Client: The target's site has a phenylalanine midway along a leucine-rich helix. The target is an abortive infection bacteriophage resistance protein from Pasteurellaceae, possibly just one domain: MKPQKIWKSFQEQLDLLDERELVIEDKKNALGYLKKIGYYRLSGYLYSFRQIDEENPKNRLDNFISGSRFEDVKALYLFDKKLRQLALDALERIEIAL

My starting binder has 87 residues: MKFNSLNALFNLFYIILSDEELKKVIGEEVSEKLKKLEKDIKELFEEFISLTPNDDFYEEIDDYIYRRIFPRLKIIYKKLKKKIKKQ

In silico complex, binder last:
Amino acid sequence: MKPQKIWKSFQEQLDLLDERELVIEDKKNALGYLKKIGYYRLSGYLYSFRQIDEENPKNRLDNFISGSRFEDVKALYLFDKKLRQLALDALERIEIAL
Amino acid sequence: MKFNSLNALFNLFYIILSDEELKKVIGEEVSEKLKKLEKDIKELFEEFISLTPNDDFYEEIDDYIYRRIFPRLKIIYKKLKKKIKKQ
């Protein structure tokens, strides 16, 4: 379990992801996205790329699936955000127009 | 099956947009907005293909559709059907 009360910089967060073998092709750009999105929100999408514990498949390991990229995690976040915003905004406008 | 709720959603769009009685009450504005929503969702999922290495995220998205999107489209459908009865 990670220390809960230790301050971590955005750079330290990025270093941890790199240490766990997430492929980060442009670290400066990835750092900017970490600052913009926040680690808490991003962590939900990171979960899908963590290795599955073969002996206990409901658990995930700390390391990422081989070949997982920060850009893949970003794409997943953007898809989810786009779907939720598109559907809710469009449905509300249709409901008003009825 | 994968995306059961998404498939149900597209079937409901088809029912609403192809129903001859609903065409009489749907109006051009609502019809165009429904067509655009259907198209935008379809295009978004076409871009989505192969974003994640496992099915867990796909199941979460399908559950979101089931809980948050599909019921609202059903309500729209029911309201349109009520307009038919008033005519």
């Amino acid at each position: 379990m990670k220390p809960q009360k230790i301050w971590k910089s955005f750079q330290e967060q990025l270093d941890l992801l790199d240490e766990r073998e997430l492929v980060i092709e442009d670290k400066k750009n990835a750092l900017g996205y970490l600052k913009k999105i926040g680690y808490y929100r991003l962590s939900g999408y990171l979960y899908s790329f963590r290795q599955i514990d073969e002996e206990n498949p409901k658990n995930r390991l700390d390391n990422f699936i081989s070949g997982s990229r920060f850009e893949d995690v970003k794409a997943l976040y953007l898809f989810d955000k786009k779907l939720r915003q598109l559907a809710l905004d469009a449905l509300e406008r249709i409901e008003i127009a009825l | 099956m994968k995306f059961n709720s998404l498939n149900a959603l597209f079937n409901l769009f088809y029912i609403i947009l192809s129903d001859e009685e609903l065409k009489k009450v749907i109006g051009e504005e609502v019809s165009e907005k429904l067509k655009k929503l259907e198209k935008d969702i379809k295009e978004l999922f076409e871009e989505f293909i192969s974003l994640t290495p496992n099915d867990d995220f796909y199941e979460e998205i399908d559950d979101y559709i089931y809980r948050r999107i599909f019921p609202r489209l059903k309500i729209i459908y029911k309201k349109l059907k009520k307009k038919i009865k008033k005519q």

How do they meet?

Consultant: The binder's third and fourth helices lie along the target helix carrying that residue, Phe79. All structures and binding effects here are model predictions, so experiments might disagree.

Client: Is the K33W/F57Y variant predicted to bind less well than the start?

Consultant: Yes, far less well. Binder residue 33, in the third helix, leaves target Ile94 and Ala97 for Asp89, Ala90 and Arg93. In the fourth helix, Tyr57 loses target Phe79. Either enlargement may disturb the fit.

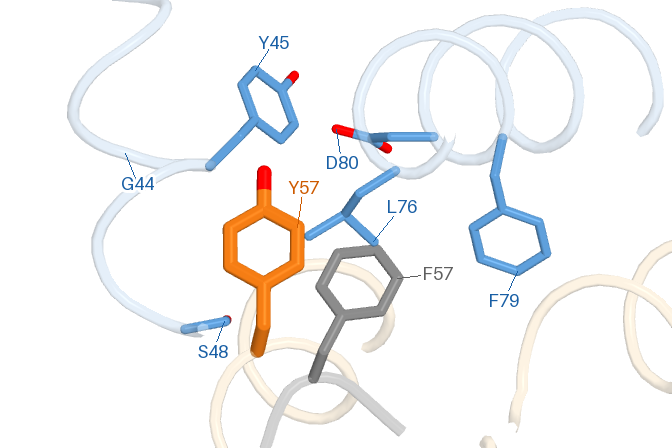
F57Y near target Tyr45, Leu76 and Phe79, with the old side chain gray, the new orange and target residues blue. Only one of the repeated predictions is pictured each time, with dashes for its possible hydrogen bonds; the text goes by what most predictions agree on, which may be fewer bonds.

Client: True or false: F45L/N54L would cost predicted binding.

Consultant: True, a great deal. Binder Phe45 rests against target Phe79 and Leu83, while loop residue Asn54 only grazes Ser48. The variant cannot be placed reliably, so contacts cannot explain the loss.

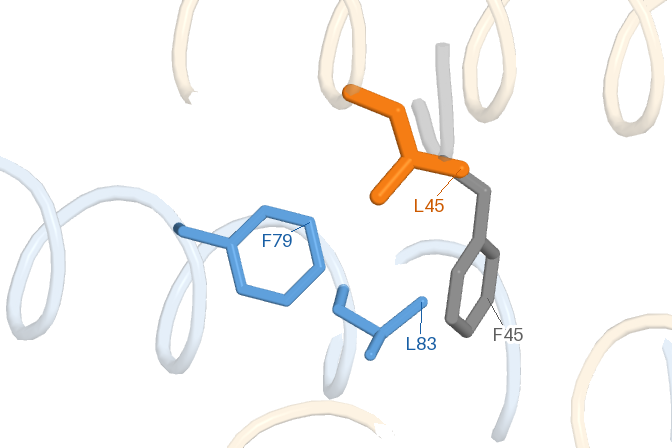
F45L with target Phe79 and Leu83.

Client: What happens to computed affinity with L44W/R72Y?

Consultant: It falls, and the binder shifts. Its Leu44 touches target Phe79, Lys82 and Leu83; tryptophan keeps only Phe79. Binder Tyr72 reaches Leu88, Leu91 and Glu92 but, being uncharged, loses arginine's salt bridge to target Glu95.

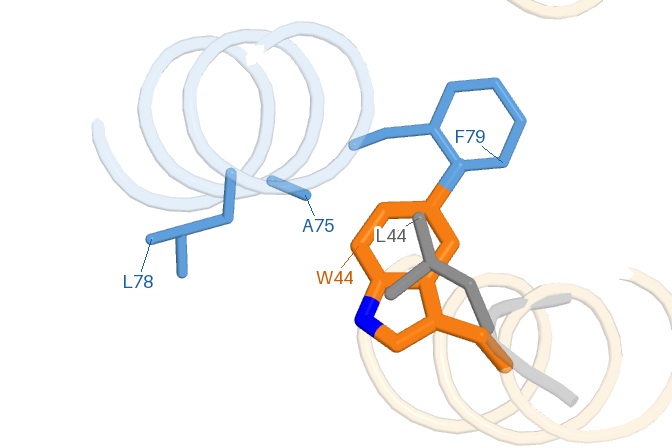
L44W near target Ala75, Leu78 and Phe79, with the old binder laid onto the new pose.

Client: Does L34W/F48Y improve or worsen predicted binding?

Consultant: It worsens it sharply, leaving no dependable binding arrangement. Binder Leu34 originally meets target Ile94, and binder Phe48 meets Leu76 and Phe79. Extra bulk or a hydroxyl may fit poorly against these nonpolar partners.

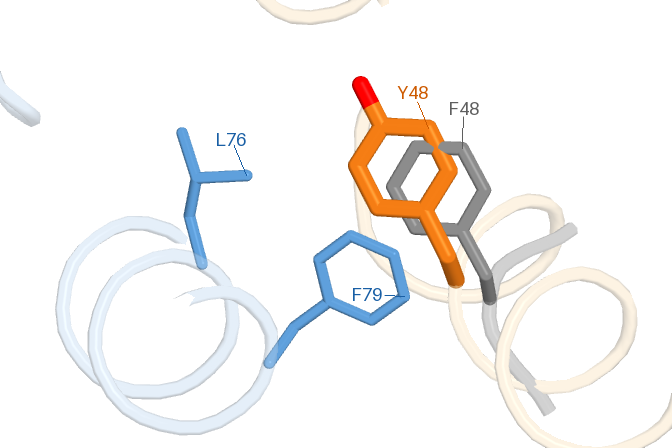
F48Y with target Leu76 and Phe79.

Client: Does L44A/Y64W strengthen the modelled hold?

Consultant: No, it weakens it. Binder Ala44 reaches only target Phe79, while Trp64 keeps Arg84 but trades Leu83 for Leu88. Both positions let go of target Leu83, which may uncover useful hydrophobic surface.

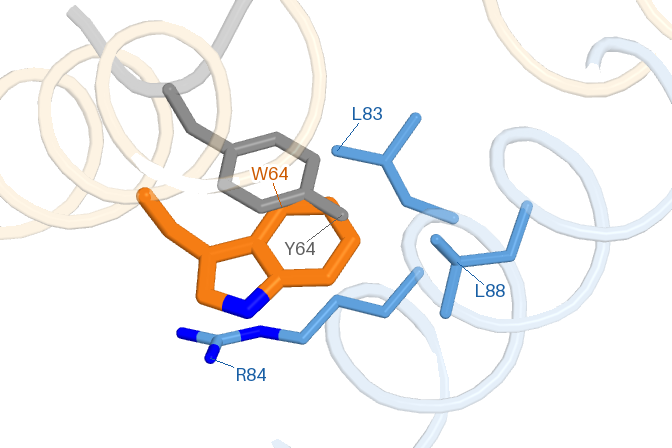
Y64W with target Leu83, Arg84 and Leu88.

Client: Would the binder be expected to bind better or worse after K33R/Y64I?

Consultant: Better, making this the best design so far. The binder shifts: its residue 64 moves from target Leu83 and Arg84 to Leu76, Phe79 and Asp80, and its Phe48 gains Ala75, Leu78 and Lys82 while losing Leu76. Binder Arg33 keeps Ile94 but approaches the like-charged target Arg93. The new seating may explain the gain, though neither change can be credited alone.

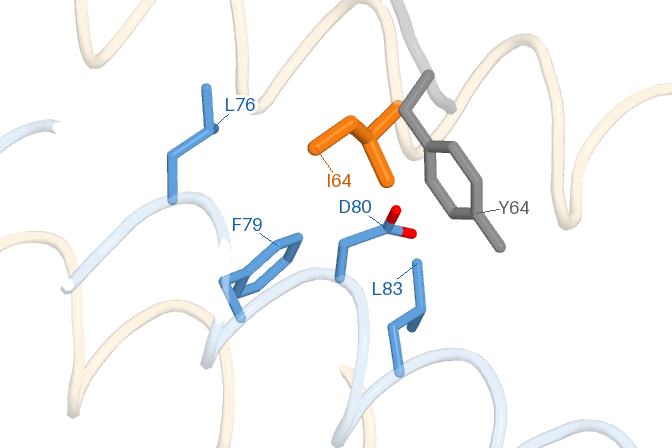
Y64I near target Leu76, Phe79, Asp80 and Leu83, with the old binder laid onto the new pose.

Client: With those carried forward, is E60D/I69V predicted to bind less well?

Consultant: No, about as well, so it is not kept. Binder Asp60 preserves the hydrogen bond to target Ser48 and the contact with Leu76. Val69 keeps target Leu83 but loses Ala87. A little shortening seems tolerable at both.

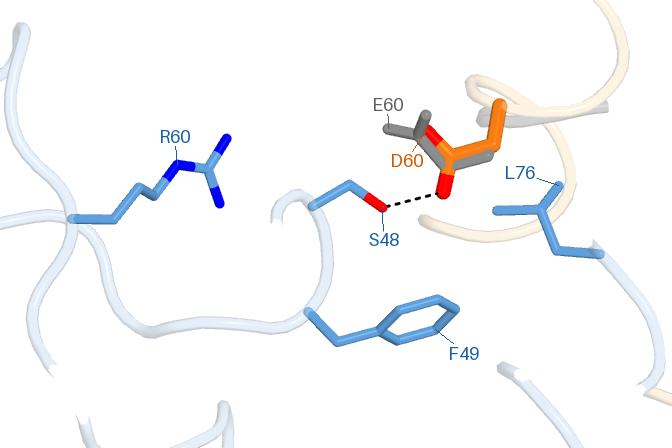
E60D with target Ser48, Phe49 and Leu76.

Client: True or false: V30F/L44V would cost predicted binding.

Consultant: True, and heavily. Binder Phe30 trades target Ala97 for Ile94, which binder Leu34 loses. Val44 no longer reaches target Leu83, like the other replacements there, suggesting that leucine's shape matters.

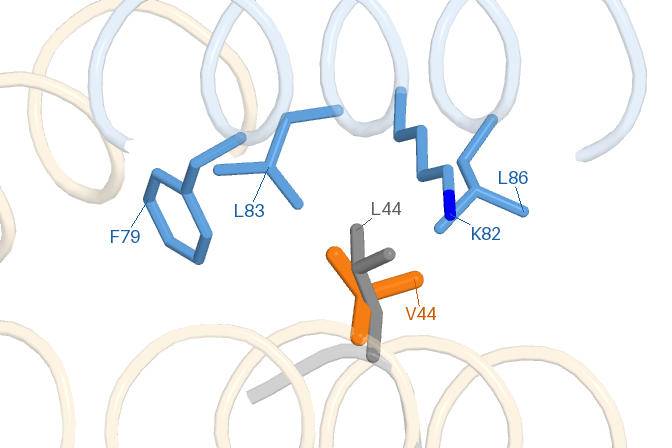
L44V with target Phe79, Lys82, Leu83 and Leu86.

Client: What happens to modelled affinity with F57W/K83W?

Consultant: It falls. Binder Trp57 keeps target Phe49 but exchanges Ala75 and Leu76 for Asp72, perhaps a poorer partner for a large ring. Binder Lys83 just brushes target Leu98, and tryptophan there finds no lasting contact.

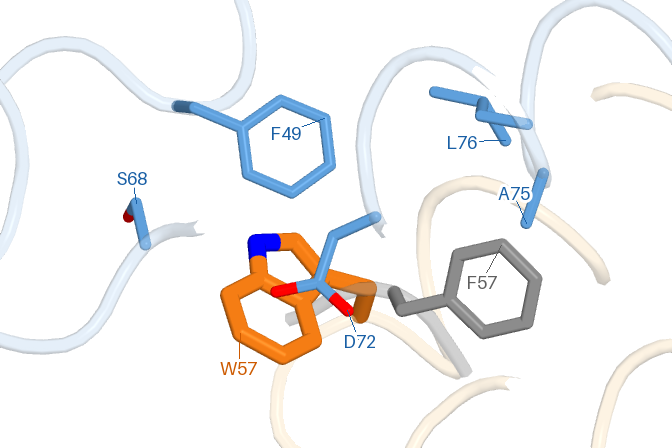
F57W with target Phe49, Asp72, Ala75 and Leu76.

Client: Does R33E/F45V improve or worsen computed binding?

Consultant: Neither; it looks neutral. Binder Glu33 replaces a like-charge encounter with a salt bridge to target Arg93, and Val45 rests on Phe79. However, binder Glu47 loses its salt bridge to target Lys82, and Val30 loses Ala97 and Leu98, possibly offsetting any benefit.

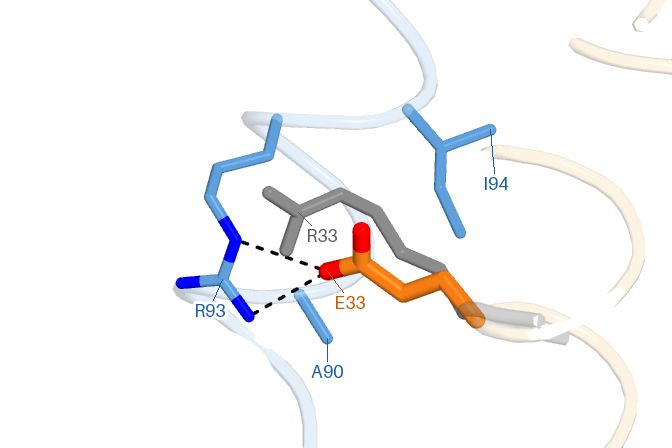
R33E with target Ala90, Arg93 and Ile94.

Client: Does E47D/I76N strengthen the predicted hold?

Consultant: No, it gets much weaker. The shorter binder Asp47 loses the bridge to target Lys82. Binder Ile76 spans target Ile94, Glu95 and Leu98, whereas asparagine keeps only Ile94. A polar amide probably suits this greasy patch poorly.

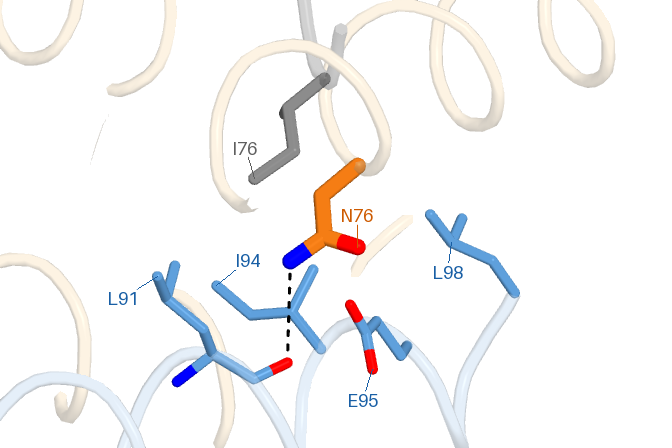
I76N with target Ile94, Glu95 and Leu98.

Client: Would predicted binding be better or worse after V30Q/D56T?

Consultant: Better, and this becomes the best design so far. Binder Gln30 keeps target Ala97 and swaps Leu98 for Ile94. Thr56 settles against target Phe49, which aspartate only skims; an uncharged side chain may suit that ring. The gain belongs to the pair, and comes despite losing binder Glu47's salt bridge.

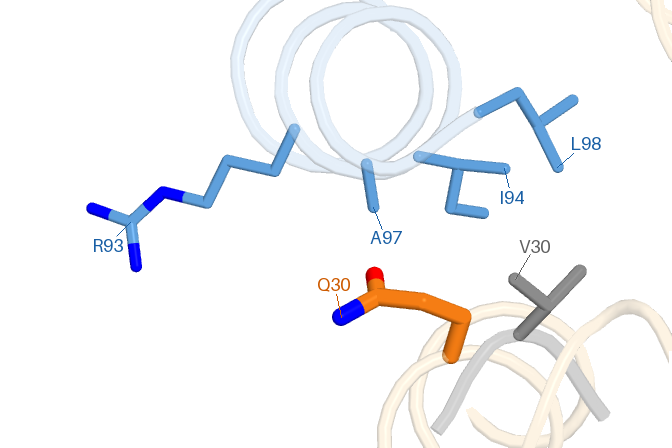
V30Q with target Ile94, Ala97 and Leu98.

Client: Building on that, is D40N/I61A expected to bind less well?

Consultant: No, about equally, and it is not adopted. Binder residue 40 touches target Leu86 with or without its charge. Ala61 loses target Leu76 but keeps Phe79, and binder Phe45 gains Phe79, perhaps compensating.

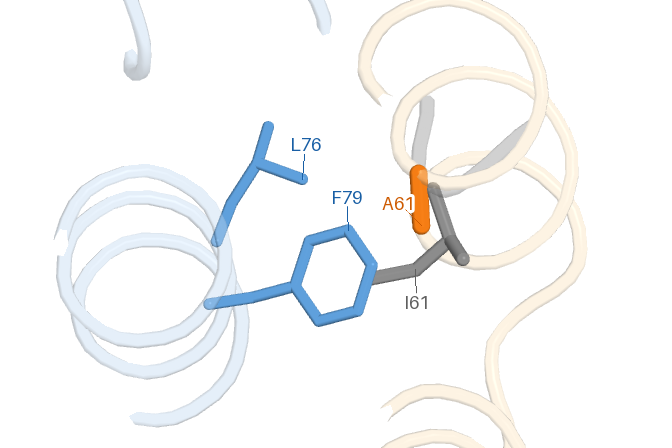
I61A with target Leu76 and Phe79.

Client: True or false: L34N/I64L would cost modelled binding.

Consultant: True, by a wide margin. Binder Leu64 keeps isoleucine's target partners, but polar Asn34 all but loses Ile94, and binder residues 30 and 33 lose contacts too. That points toward position 34, without isolating it.

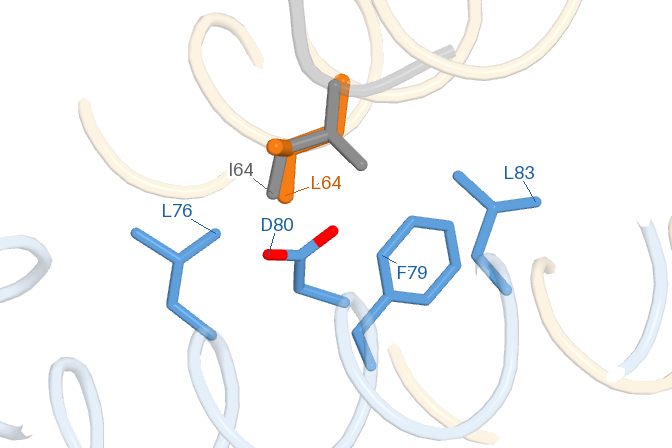
I64L with target Leu76, Phe79 and Asp80.

Client: What happens to predicted affinity with R33G/L37F?

Consultant: It holds steady. Binder Gly33 gives up target Ala90, Arg93 and Ile94, also ending the like-charge encounter. Phe37 keeps target Leu86, Ala90 and Leu91 and adds Ala87, so there seems to be room for a ring.

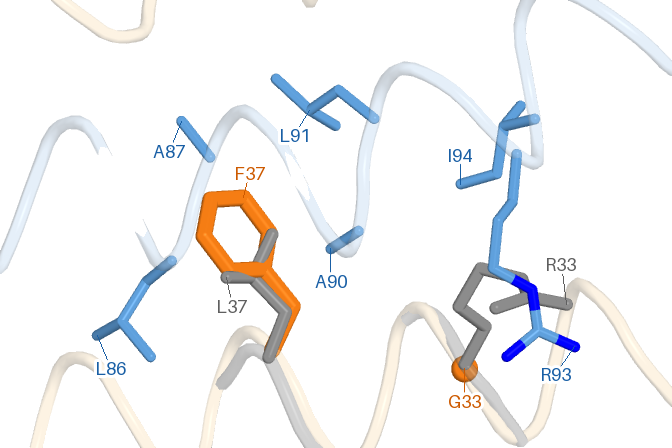
L37F and R33G with target Leu86, Ala87, Ala90, Leu91, Arg93 and Ile94.

Client: Does T52V/N54S improve or worsen expected binding?

Consultant: Neither. Both binder loop residues lose hydrogen bonds to target Asp72, although Val52 still touches it. Those bonds seem dispensable, perhaps because water can replace them.

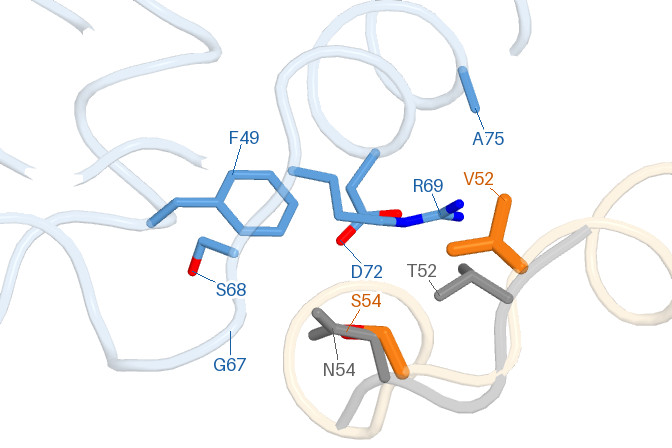
T52V and N54S near target Phe49, Asp72 and Ala75.

Client: Does F48L/I64T strengthen the computed hold?

Consultant: No, it weakens it greatly. Binder Phe48 covers target Ala75, Leu78, Phe79 and Lys82; leucine retains only Phe79. Binder Thr64 hydrogen-bonds to target Asp80 but leaves Leu76 and Phe79. The new bond apparently cannot repay the lost nonpolar contact.

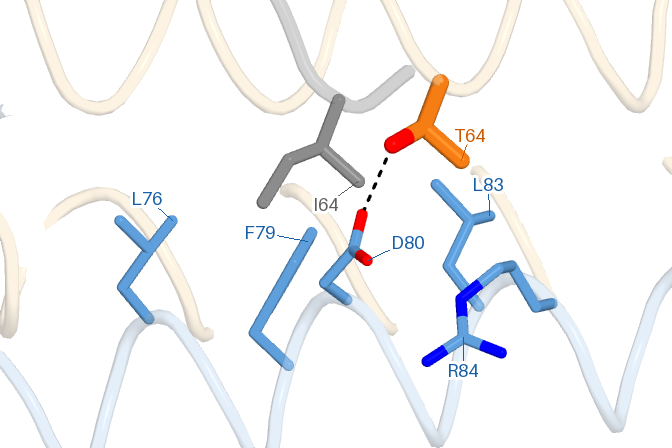
I64T with target Leu76, Phe79, Asp80 and Arg84.

Client: Would predicted binding be better or worse after I64A/R67A?

Consultant: Neither, it should be similar. Binder Ala64 keeps only target Phe79, and residue 67 has no stable target contact either way. Isoleucine's full reach thus seems unnecessary, which hints that losing binder Phe48 matters more in F48L/I64T.

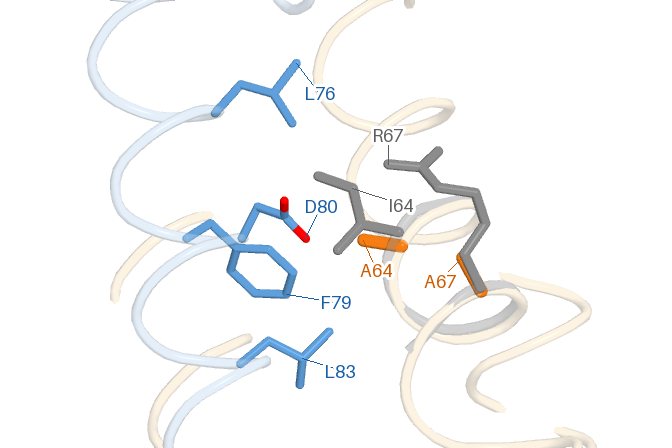
I64A and R67A near target Leu76, Phe79, Asp80 and Leu83.

Client: Which design is best overall?

Consultant: The one carrying V30Q/K33R/D56T/Y64I, confidently modelled and predicted to bind far better than the start: MKFNSLNALFNLFYIILSDEELKKVIGEEQSERLKKLEKDIKELFEEFISLTPNDTFYEEIDDIIYRRIFPRLKIIYKKLKKKIKKQ

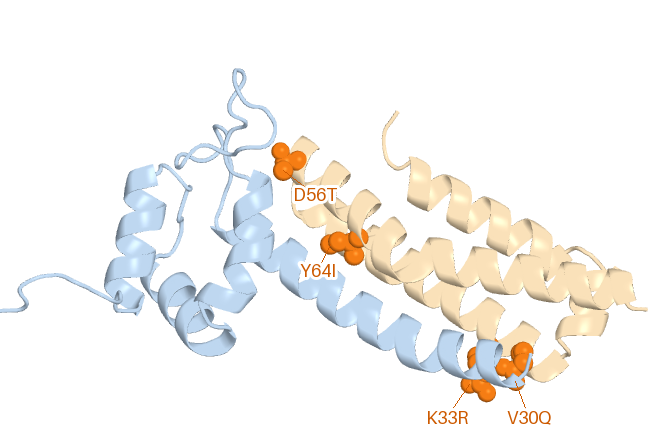
The final complex, target pale blue and binder pale orange, with side chains that differ from the start as orange spheres.

Client: So what does this target want from a binder?

Consultant: The predictions favor hydrophobic cover along the target helix from Ala75 to Leu98. Around target Leu76, Phe79 and Leu83, they favor leucine at binder position 44 and phenylalanine at 48 and 57. Toward target Ile94 and Leu98, they favor leucine at binder 34 and isoleucine at 76. Every design replacing one of these fares worse, though always alongside a second change.

The best design also has binder Gln30 against target Ile94, Thr56 against Phe49 and a nonpolar, nonaromatic residue at 64, with binder Arg68 and Arg72 forming salt bridges to target Asp80 and Glu95. Binder positions 33, 40, 52 and 61 look more forgiving. The predictions argue against tryptophan at binder 34, 44 or 57, smaller side chains at 44 or 48, and polar ones at 34 or 76.